# Nanobody design review: a Halobacteriales DUF433 protein

The target was a DUF433 domain-containing protein from Halobacteriales.

Target sequence: MAQRTARIVTDEAVMGGEPRIEGHRISVRQVADWVEKGDLSAKTVADRYDLDIADVYRALTYYHEHPGEMAEVRRRRAEREARARKRAAVTPEDFENASSSEIDEPE

Starting nanobody, numbered sequentially rather than by an antibody scheme: QVQLVESGGGLVQPGGRLRLSCAASGFTISKALMQWYRQSPGTERELVAAIQRKRGRKDYGDSVKGRFTISRDNAKTTVYLEMNSLKPEDTATYYCSAIVSGVLYWGRGTQVTVSS

Backbone model:
């Protein structure tokens, strides 16, 4: 069986390149959020997401071992989310259907 | 300023017992996530045990569950690992770690060798 502990890996094609638990689509940032902010025990996270408890603690350790990388991960994610909220709040179809568009000057 | 010093390692026969100590200074251990990891040459560090902040919920790696116990003594600022029913595969360098206000610290490690 798994004679090796899952590693923390990055791949630009998976979760935007966020550090994650090898073999899972569960990022280091998510684990840190669930355990340290969300008040879930490490065991609850492991059970809920089918992880070995060691993987959960390895992710927490990685998070605090790489604070610069993790800050950058959070910055990029926040920016992507802000862009997504802007697109959803503007209803591009209605806006484009409604208008000739000289009206966009006020800030 | 934060220091973690492990002690209590040594050579022991299979089936034996050891207690490791991690003397901590520079922080309040009940406010930190305290962990024991171990590493054999050529392998990655493996979680052994963890004790959470505040209430002290404990978790263990599967290979040691039921045989090892983590505990802490806040007055002595020391974290312990009681190791029972030791096996040759428990042979490793054991490291104490602390996550204190978002910063990770490691001790230097103490060697445990289980051999007949």
């Amino acid at each position: 069986m798994a004679q090796r502990t899952a590693r923390i890996v990055t791949d630009e094609a998976v979760m935007g390149g966020e550090p994650r638990i090898e073999g899972h689509r569960i990022s280091v940032r998510q684990v840190a959020d669930w355990v340290e902010k969300g008040d879930l025990s490490a065991k609850t996270v492991a059970d809920r997401y089918d992880l070995d408890i060691a993987d959960v603690y390895r992710a927490l350790t990685y998070y605090h071992e790489h604070p610069g990388e993790m800050a950058e991960v959070r910055r990029r994610r926040a920016e992507r989310e802000a862009r997504a909220r802007k697109r959803a709040a503007v209803t591009p179809e209605d806006f484009e259907n409604a208008s000739s568009s000289e009206i966009d000057e006020p800030e | 300023q934060v220091q973690l010093v492990e002690s209590g390692g040594g050579l022991v026969q299979p089936g034996g017992r050891l207690r490791l100590s991690c003397a901590a200074s520079g922080f309040t251990i009940s406010k930190a996530l305290m962990q024991w990891y171990r590493q054999s040459p050529g392998t990655e560090r493996e979680l052994v045990a963890a004790i959470q902040r505040k209430r002290g919920r404990k978790d263990y790696g599967d290979s040691v569950k039921g045989r090892f116990t983590i505990s802490r003594d806040n007055a002595k600022t020391t974290v312990y690992l009681e190791m029972n029913s030791l096996k040759p595969e428990d042979t490793a360098t054991y490291y104490c770690s602390a996550i204190v206000s978002g910063v990770l610290y490691w001790g230097r490690g103490t060697q445990v060798t289980v051999s007949s």

All structures and binding effects were predicted by computation, and none was measured.

## 1. Variant L33K, G102L

What L33K and G102L did together was sharply reduce predicted binding. In the starting binder, Leu33 in CDR1 lay against target Tyr57, and the backbone of Gly102 in CDR3 hydrogen-bonded to target His64. The variant could not be placed reliably on the target. A charge at a hydrophobic contact may have been costly, but neither replacement was tested alone.

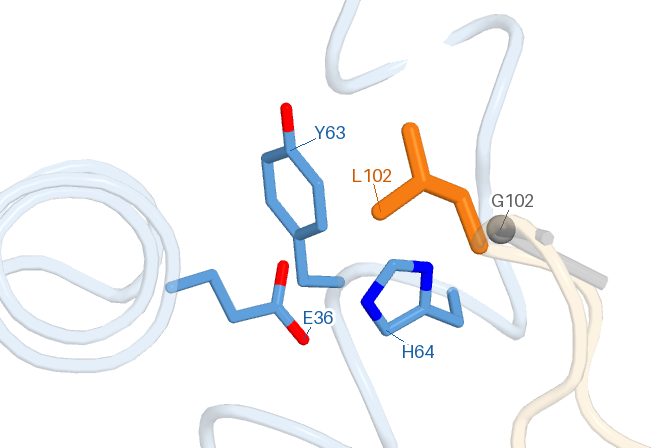
G102L overlaid on the baseline pose, with the old residue gray, the new one orange, and target Glu36, Tyr63 and His64 blue. The close-ups each come from a single predicted structure, whose polar contacts are dashed; the discussion ignores those that don't recur across predictions.

## 2. Variant R53K, L104I

Following R53K and L104I, predicted binding was enhanced, and both entered the baseline. Binder position 53 in CDR2 made no lasting contact as arginine or lysine. Ile104 in CDR3 met the same helical target residues as leucine had: Thr61, His64 and Glu65. Its different branching may have fitted better, but the contacts did not explain the gain or show which replacement caused it.

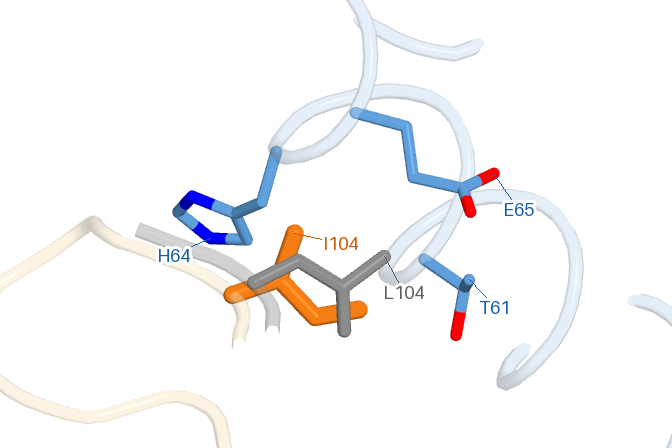
L104I with target Thr61, His64 and Glu65.

## 3. Variant I99N, G102L

Together, I99N and G102L pushed predicted binding steeply downward. Binder Ile99 and Gly102 had both engaged target His64, one by packing and the other by a backbone hydrogen bond. No trustworthy complex emerged for the variant. Lost hydrophobic surface, added bulk or both could have disturbed this part of CDR3.

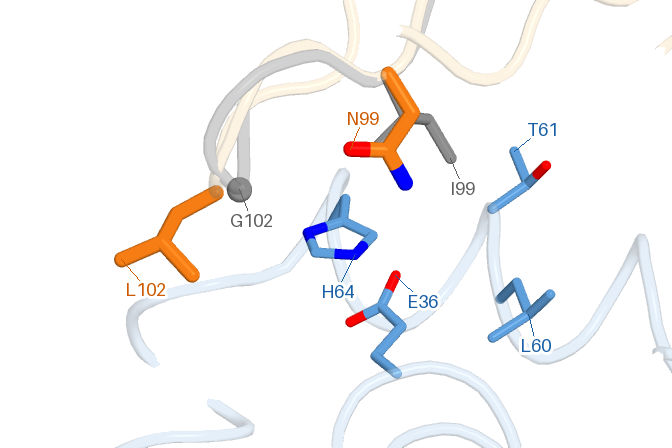
I99N and G102L overlaid on the baseline pose, with target Glu36, Leu60, Thr61 and His64.

## 4. Variant Q52E

The replacement evaluated was Q52E, and the result was a tighter predicted binder, which became the baseline. Binder Gln52 had hydrogen-bonded to target Tyr57. Glu52 instead rested against target Ser41 and hydrogen-bonded to the backbone of Ala42, while binder Arg57 gained contact with target Lys43. A carboxylate is a good acceptor for exposed backbone amides at the start of a helix, which plausibly explained the gain.

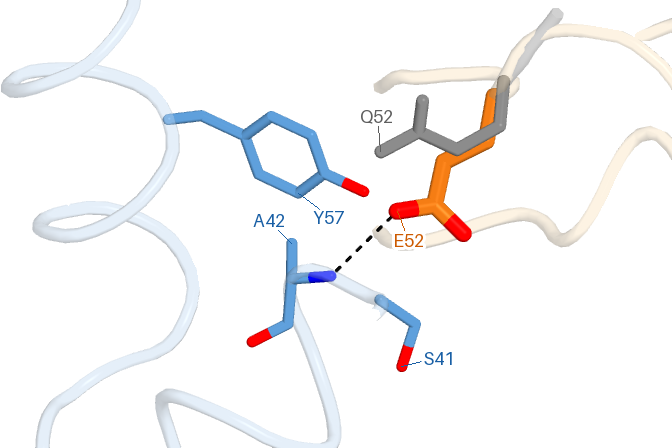
Q52E with target Ser41, Ala42 and Tyr57.

## 5. Variant R57N, V103K

In the predictions, R57N with V103K boosted binding, and both were carried forward. Binder Arg57 had lain against target Lys43, whereas Asn57 only grazed target Ser41. Binder position 103 stayed at the fringe of target His64. Removing a positive charge beside a lysine may have helped, although the two replacements were never separated.

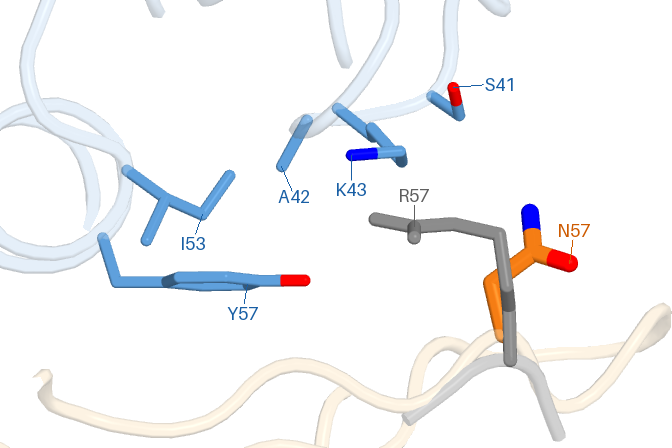
R57N with target Ser41, Ala42, Lys43, Ile53 and Tyr57.

## 6. Variant L33M, A50S

Engineered into the baseline, L33M and A50S greatly loosened predicted binding. Binder Leu33 and Ala50 had both pressed against target Tyr57, and the variant had no dependable binding arrangement. A more flexible methionine and a polar serine may have made a poorer seat for the aromatic ring.

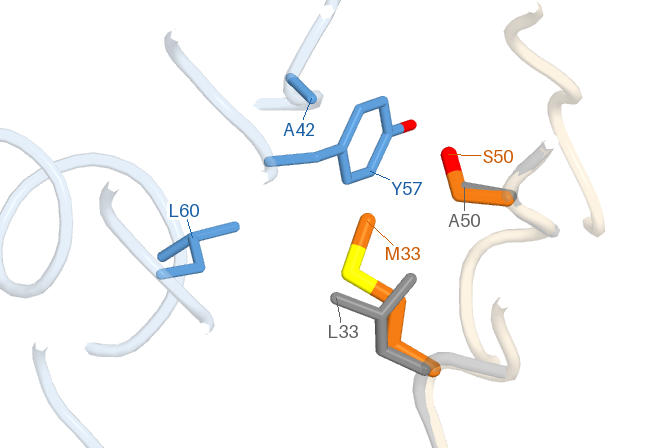
L33M and A50S overlaid on the baseline pose, with target Ala42, Tyr57 and Leu60.

## 7. Variant G102S, I104P

What G102S and I104P did was cut predicted binding substantially. Binder Ser102 kept the backbone hydrogen bond to target His64. Pro104 still touched target His64 and Glu65 but, unlike isoleucine, missed Thr61. Binder Trp106 also lost target Thr61, and binder Ile99 lost target Leu60, though binder Glu52 gained a hydrogen bond to target Tyr57. Proline may have distorted the loop's packing, but serine could have contributed.

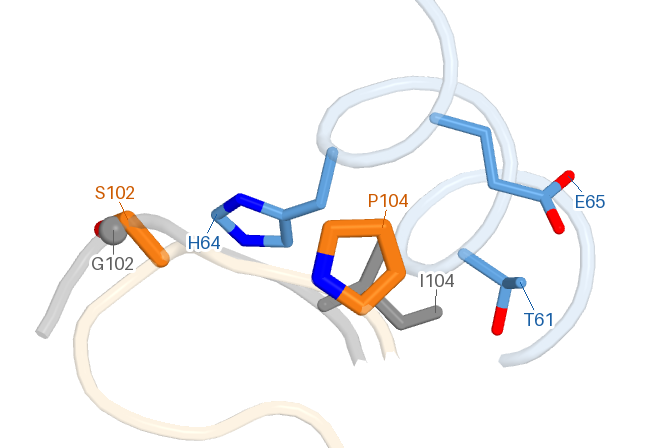
I104P and G102S with target Thr61, His64 and Glu65.

## 8. Variant I99F, I104E

Following I99F and I104E, modelled binding was greatly reduced. Between them, the binder's two isoleucines had covered target Leu60, Thr61, His64 and Glu65. The variant's position on the target was uncertain, so crowding by phenylalanine and repulsion between the new glutamate and target Glu65 remained only possible explanations.

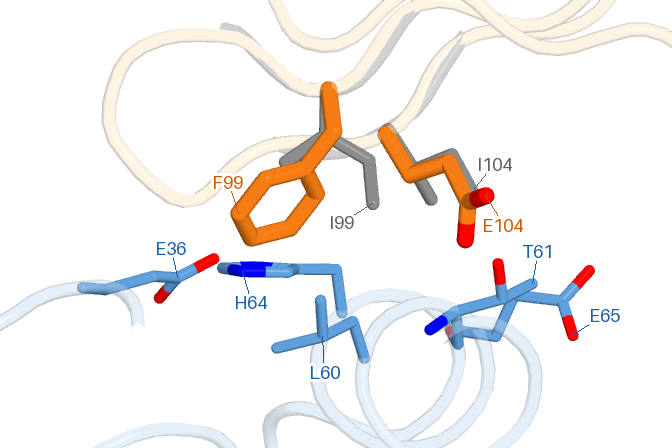
I99F and I104E overlaid on the baseline pose, with target Glu36, Leu60, Thr61, His64 and Glu65.

## 9. Variant D59I, G102F

The pair D59I and G102F drove predicted binding far downward. Binder Asp59 had touched target Ile53 and Tyr57 and hydrogen-bonded to the tyrosine. Ile59 kept the packing and added target Ala54, but could not form that bond. Binder Phe102 retained the backbone bond to target His64 and also leaned on it. Binder Glu52 lost target Ser41 and gained a hydrogen bond to target Tyr57. The added hydrophobic contact may not have repaid the disturbance to CDR2's polar contacts, though neither replacement was isolated.

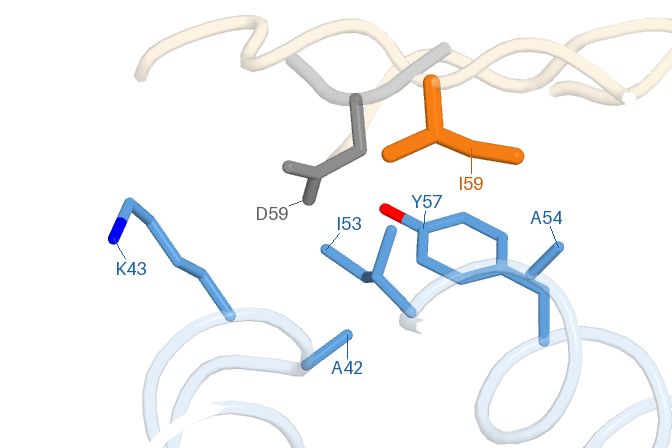
D59I with target Ala42, Lys43, Ile53, Ala54 and Tyr57.

## 10. Variant I99H

Here I99H was evaluated, and it gave a much looser predicted binder than the baseline. Binder Ile99 had nestled against target Leu60 and His64, while histidine yielded no reliable complex. This single replacement suggested a need for an aliphatic side chain, consistent with the variants carrying asparagine or phenylalanine there.

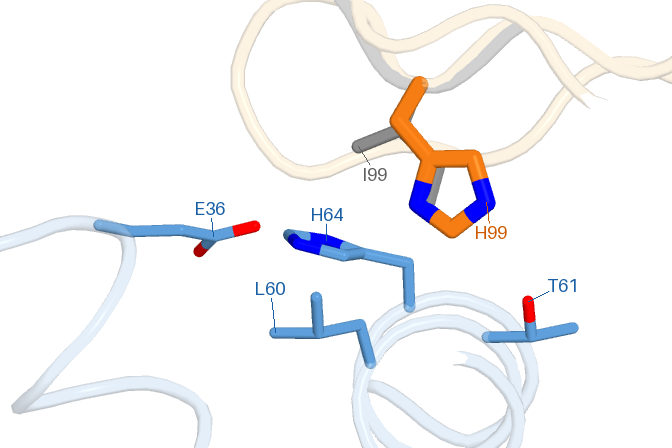
I99H overlaid on the baseline pose, with target Glu36, Leu60, Thr61 and His64.

## 11. Variant L33Y, N57I

By computation, L33Y with N57I severely compromised binding. Where binder Leu33 had sat against target Tyr57, Tyr33 only brushed it and Val35. Binder position 57 remained peripheral, skimming target Ser41 and now Lys43. Binder Glu52 lost its baseline packing against target Tyr57, although binder Arg55 gained a hydrogen bond to the backbone of target Asp39. The larger ring may have spoiled the fit around the target's tyrosine.

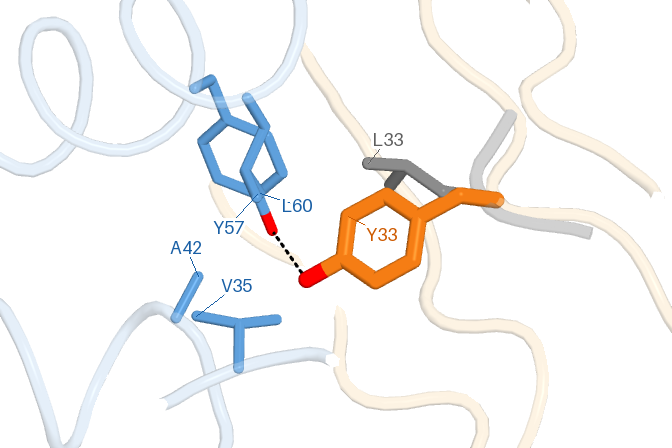
L33Y with target Val35, Ala42, Tyr57 and Leu60.

## 12. Variant R55K, I104N

Built into the baseline, R55K and I104N weakened predicted binding by a wide margin. Binder Arg55 had formed a salt bridge with target Asp39, and binder Ile104 had spanned target Thr61, His64 and Glu65. The new contacts could not be established. Since lysine kept the positive charge, the lost hydrophobic side chain seemed the likelier cause.

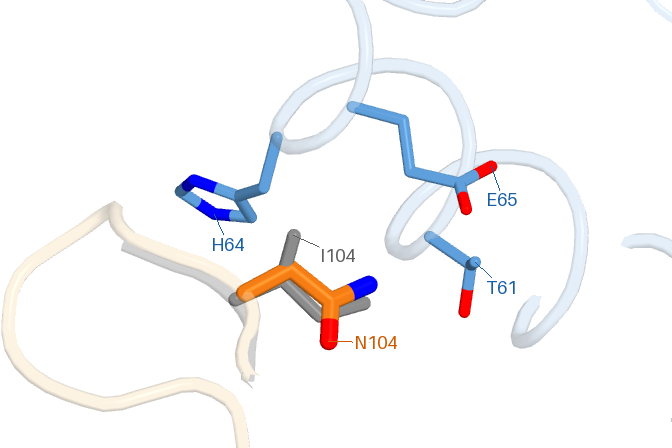
I104N overlaid on the baseline pose, with target Thr61, His64 and Glu65.

## 13. Variant L33R, N57L

Combined, L33R and N57L sent expected binding sharply downward, leaving no credible docked arrangement. Binder Asn57 had hardly reached target Ser41, whereas binder Leu33 had supported target Tyr57. As with lysine earlier, a long, charged side chain at position 33 was the stronger suspect.

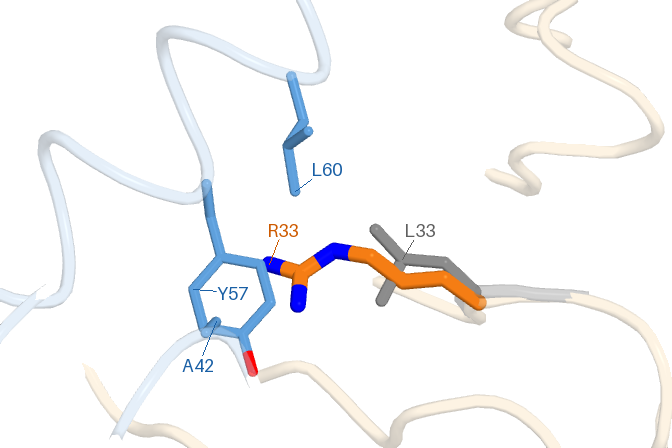
L33R overlaid on the baseline pose, with target Ala42, Tyr57 and Leu60.

## 14. Variant L33F, Q35Y

When L33F and Q35Y were evaluated, the result was a far weaker predicted binder than the baseline. Binder Leu33 had contacted target Tyr57, and binder Gln35 had hydrogen-bonded to target Thr61. The variant had no well-defined placement, perhaps because two aromatic rings overfilled the space against the helix.

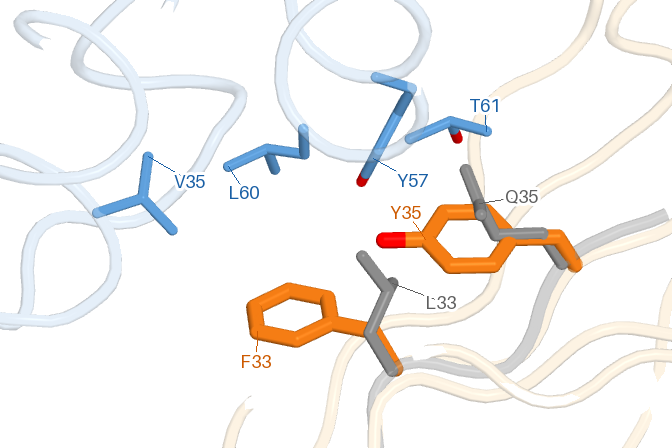
L33F and Q35Y with target Val35, Tyr57, Leu60 and Thr61.

## 15. Variant I104D

According to the modelling, I104D badly compromised binding. Binder Ile104 had covered target Thr61, His64 and Glu65, and no convincing complex was found with aspartate. The replacement probably both removed nonpolar packing and brought a like charge near target Glu65. Lost packing would also fit the uncharged proline and asparagine variants.

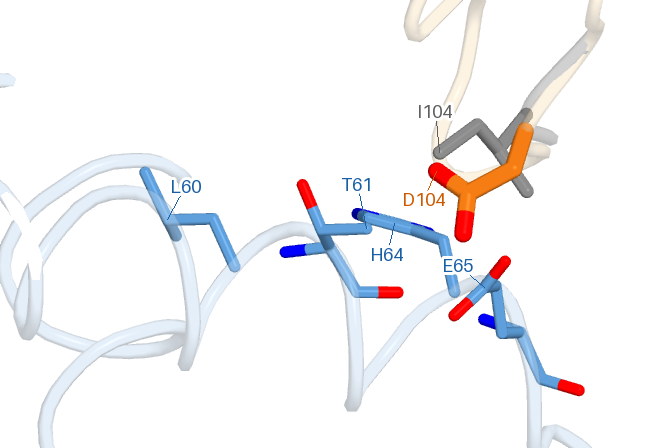
I104D overlaid on the baseline pose, with target Leu60, Thr61, His64 and Glu65.

## 16. Variant E52R, R55T

Introduced into the baseline, E52R and R55T greatly loosened computed binding. Binder Arg52 hydrogen-bonded to the backbone of target Leu40, in place of glutamate's contacts with Ser41, Ala42 and Tyr57. Binder Thr55 found no stable partner, so the salt bridge to target Asp39 vanished. Binder Ile99 also lost target Leu60, while binder Glu44 gained a salt bridge with target Arg7. Giving up two polar anchors in CDR2 probably outweighed the new contacts.

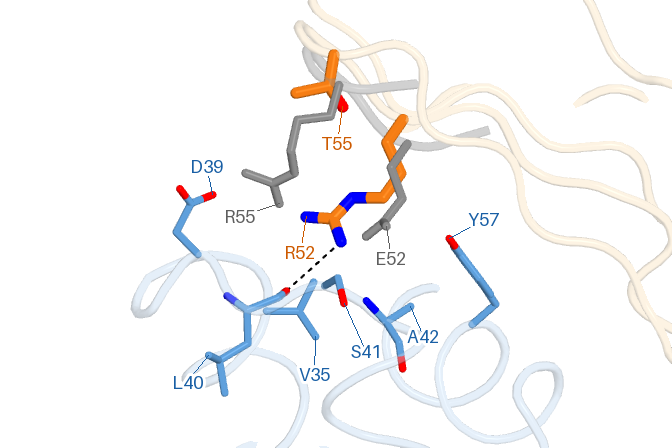
E52R and R55T with target Val35, Asp39, Leu40, Ser41, Ala42 and Tyr57.

## Final design and guidance

The best design was variant 5, which carried Q52E, R53K, R57N, V103K and L104I and was predicted to bind far better than the start.

Final sequence: QVQLVESGGGLVQPGGRLRLSCAASGFTISKALMQWYRQSPGTERELVAAIEKKRGNKDYGDSVKGRFTISRDNAKTTVYLEMNSLKPEDTATYYCSAIVSGKIYWGRGTQVTVSS

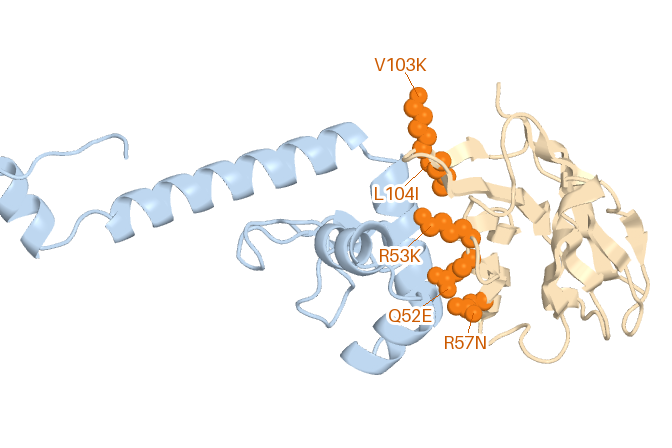
The final complex, with the target pale blue, the binder pale orange and the side chains that differ from the start as orange spheres.

The predictions favored a close fit along the target helix bearing Tyr57, Thr61 and His64. Binder Leu33, Leu47 and Ala50 gave target Tyr57 an aliphatic seat, and binder Asp59 hydrogen-bonded to it. Binder Gln35 and Tyr37 supplied hydrogen bonds to target Thr61. Farther along, the preferred binder residues were branched, nonpolar Ile99 and Ile104 and small Gly102, with framework Arg45 and Trp106 engaging target Glu65.

Beside this helix, the predictions favored polar partners: binder Glu52 for the backbone of target Ala42, and binder Arg55 for target Asp39. They disfavored histidine at binder position 99 and aspartate at 104. Every variant that replaced Leu33 or Gly102, or put another polar residue or proline at 104, also fared much worse, although those replacements were only tested in pairs.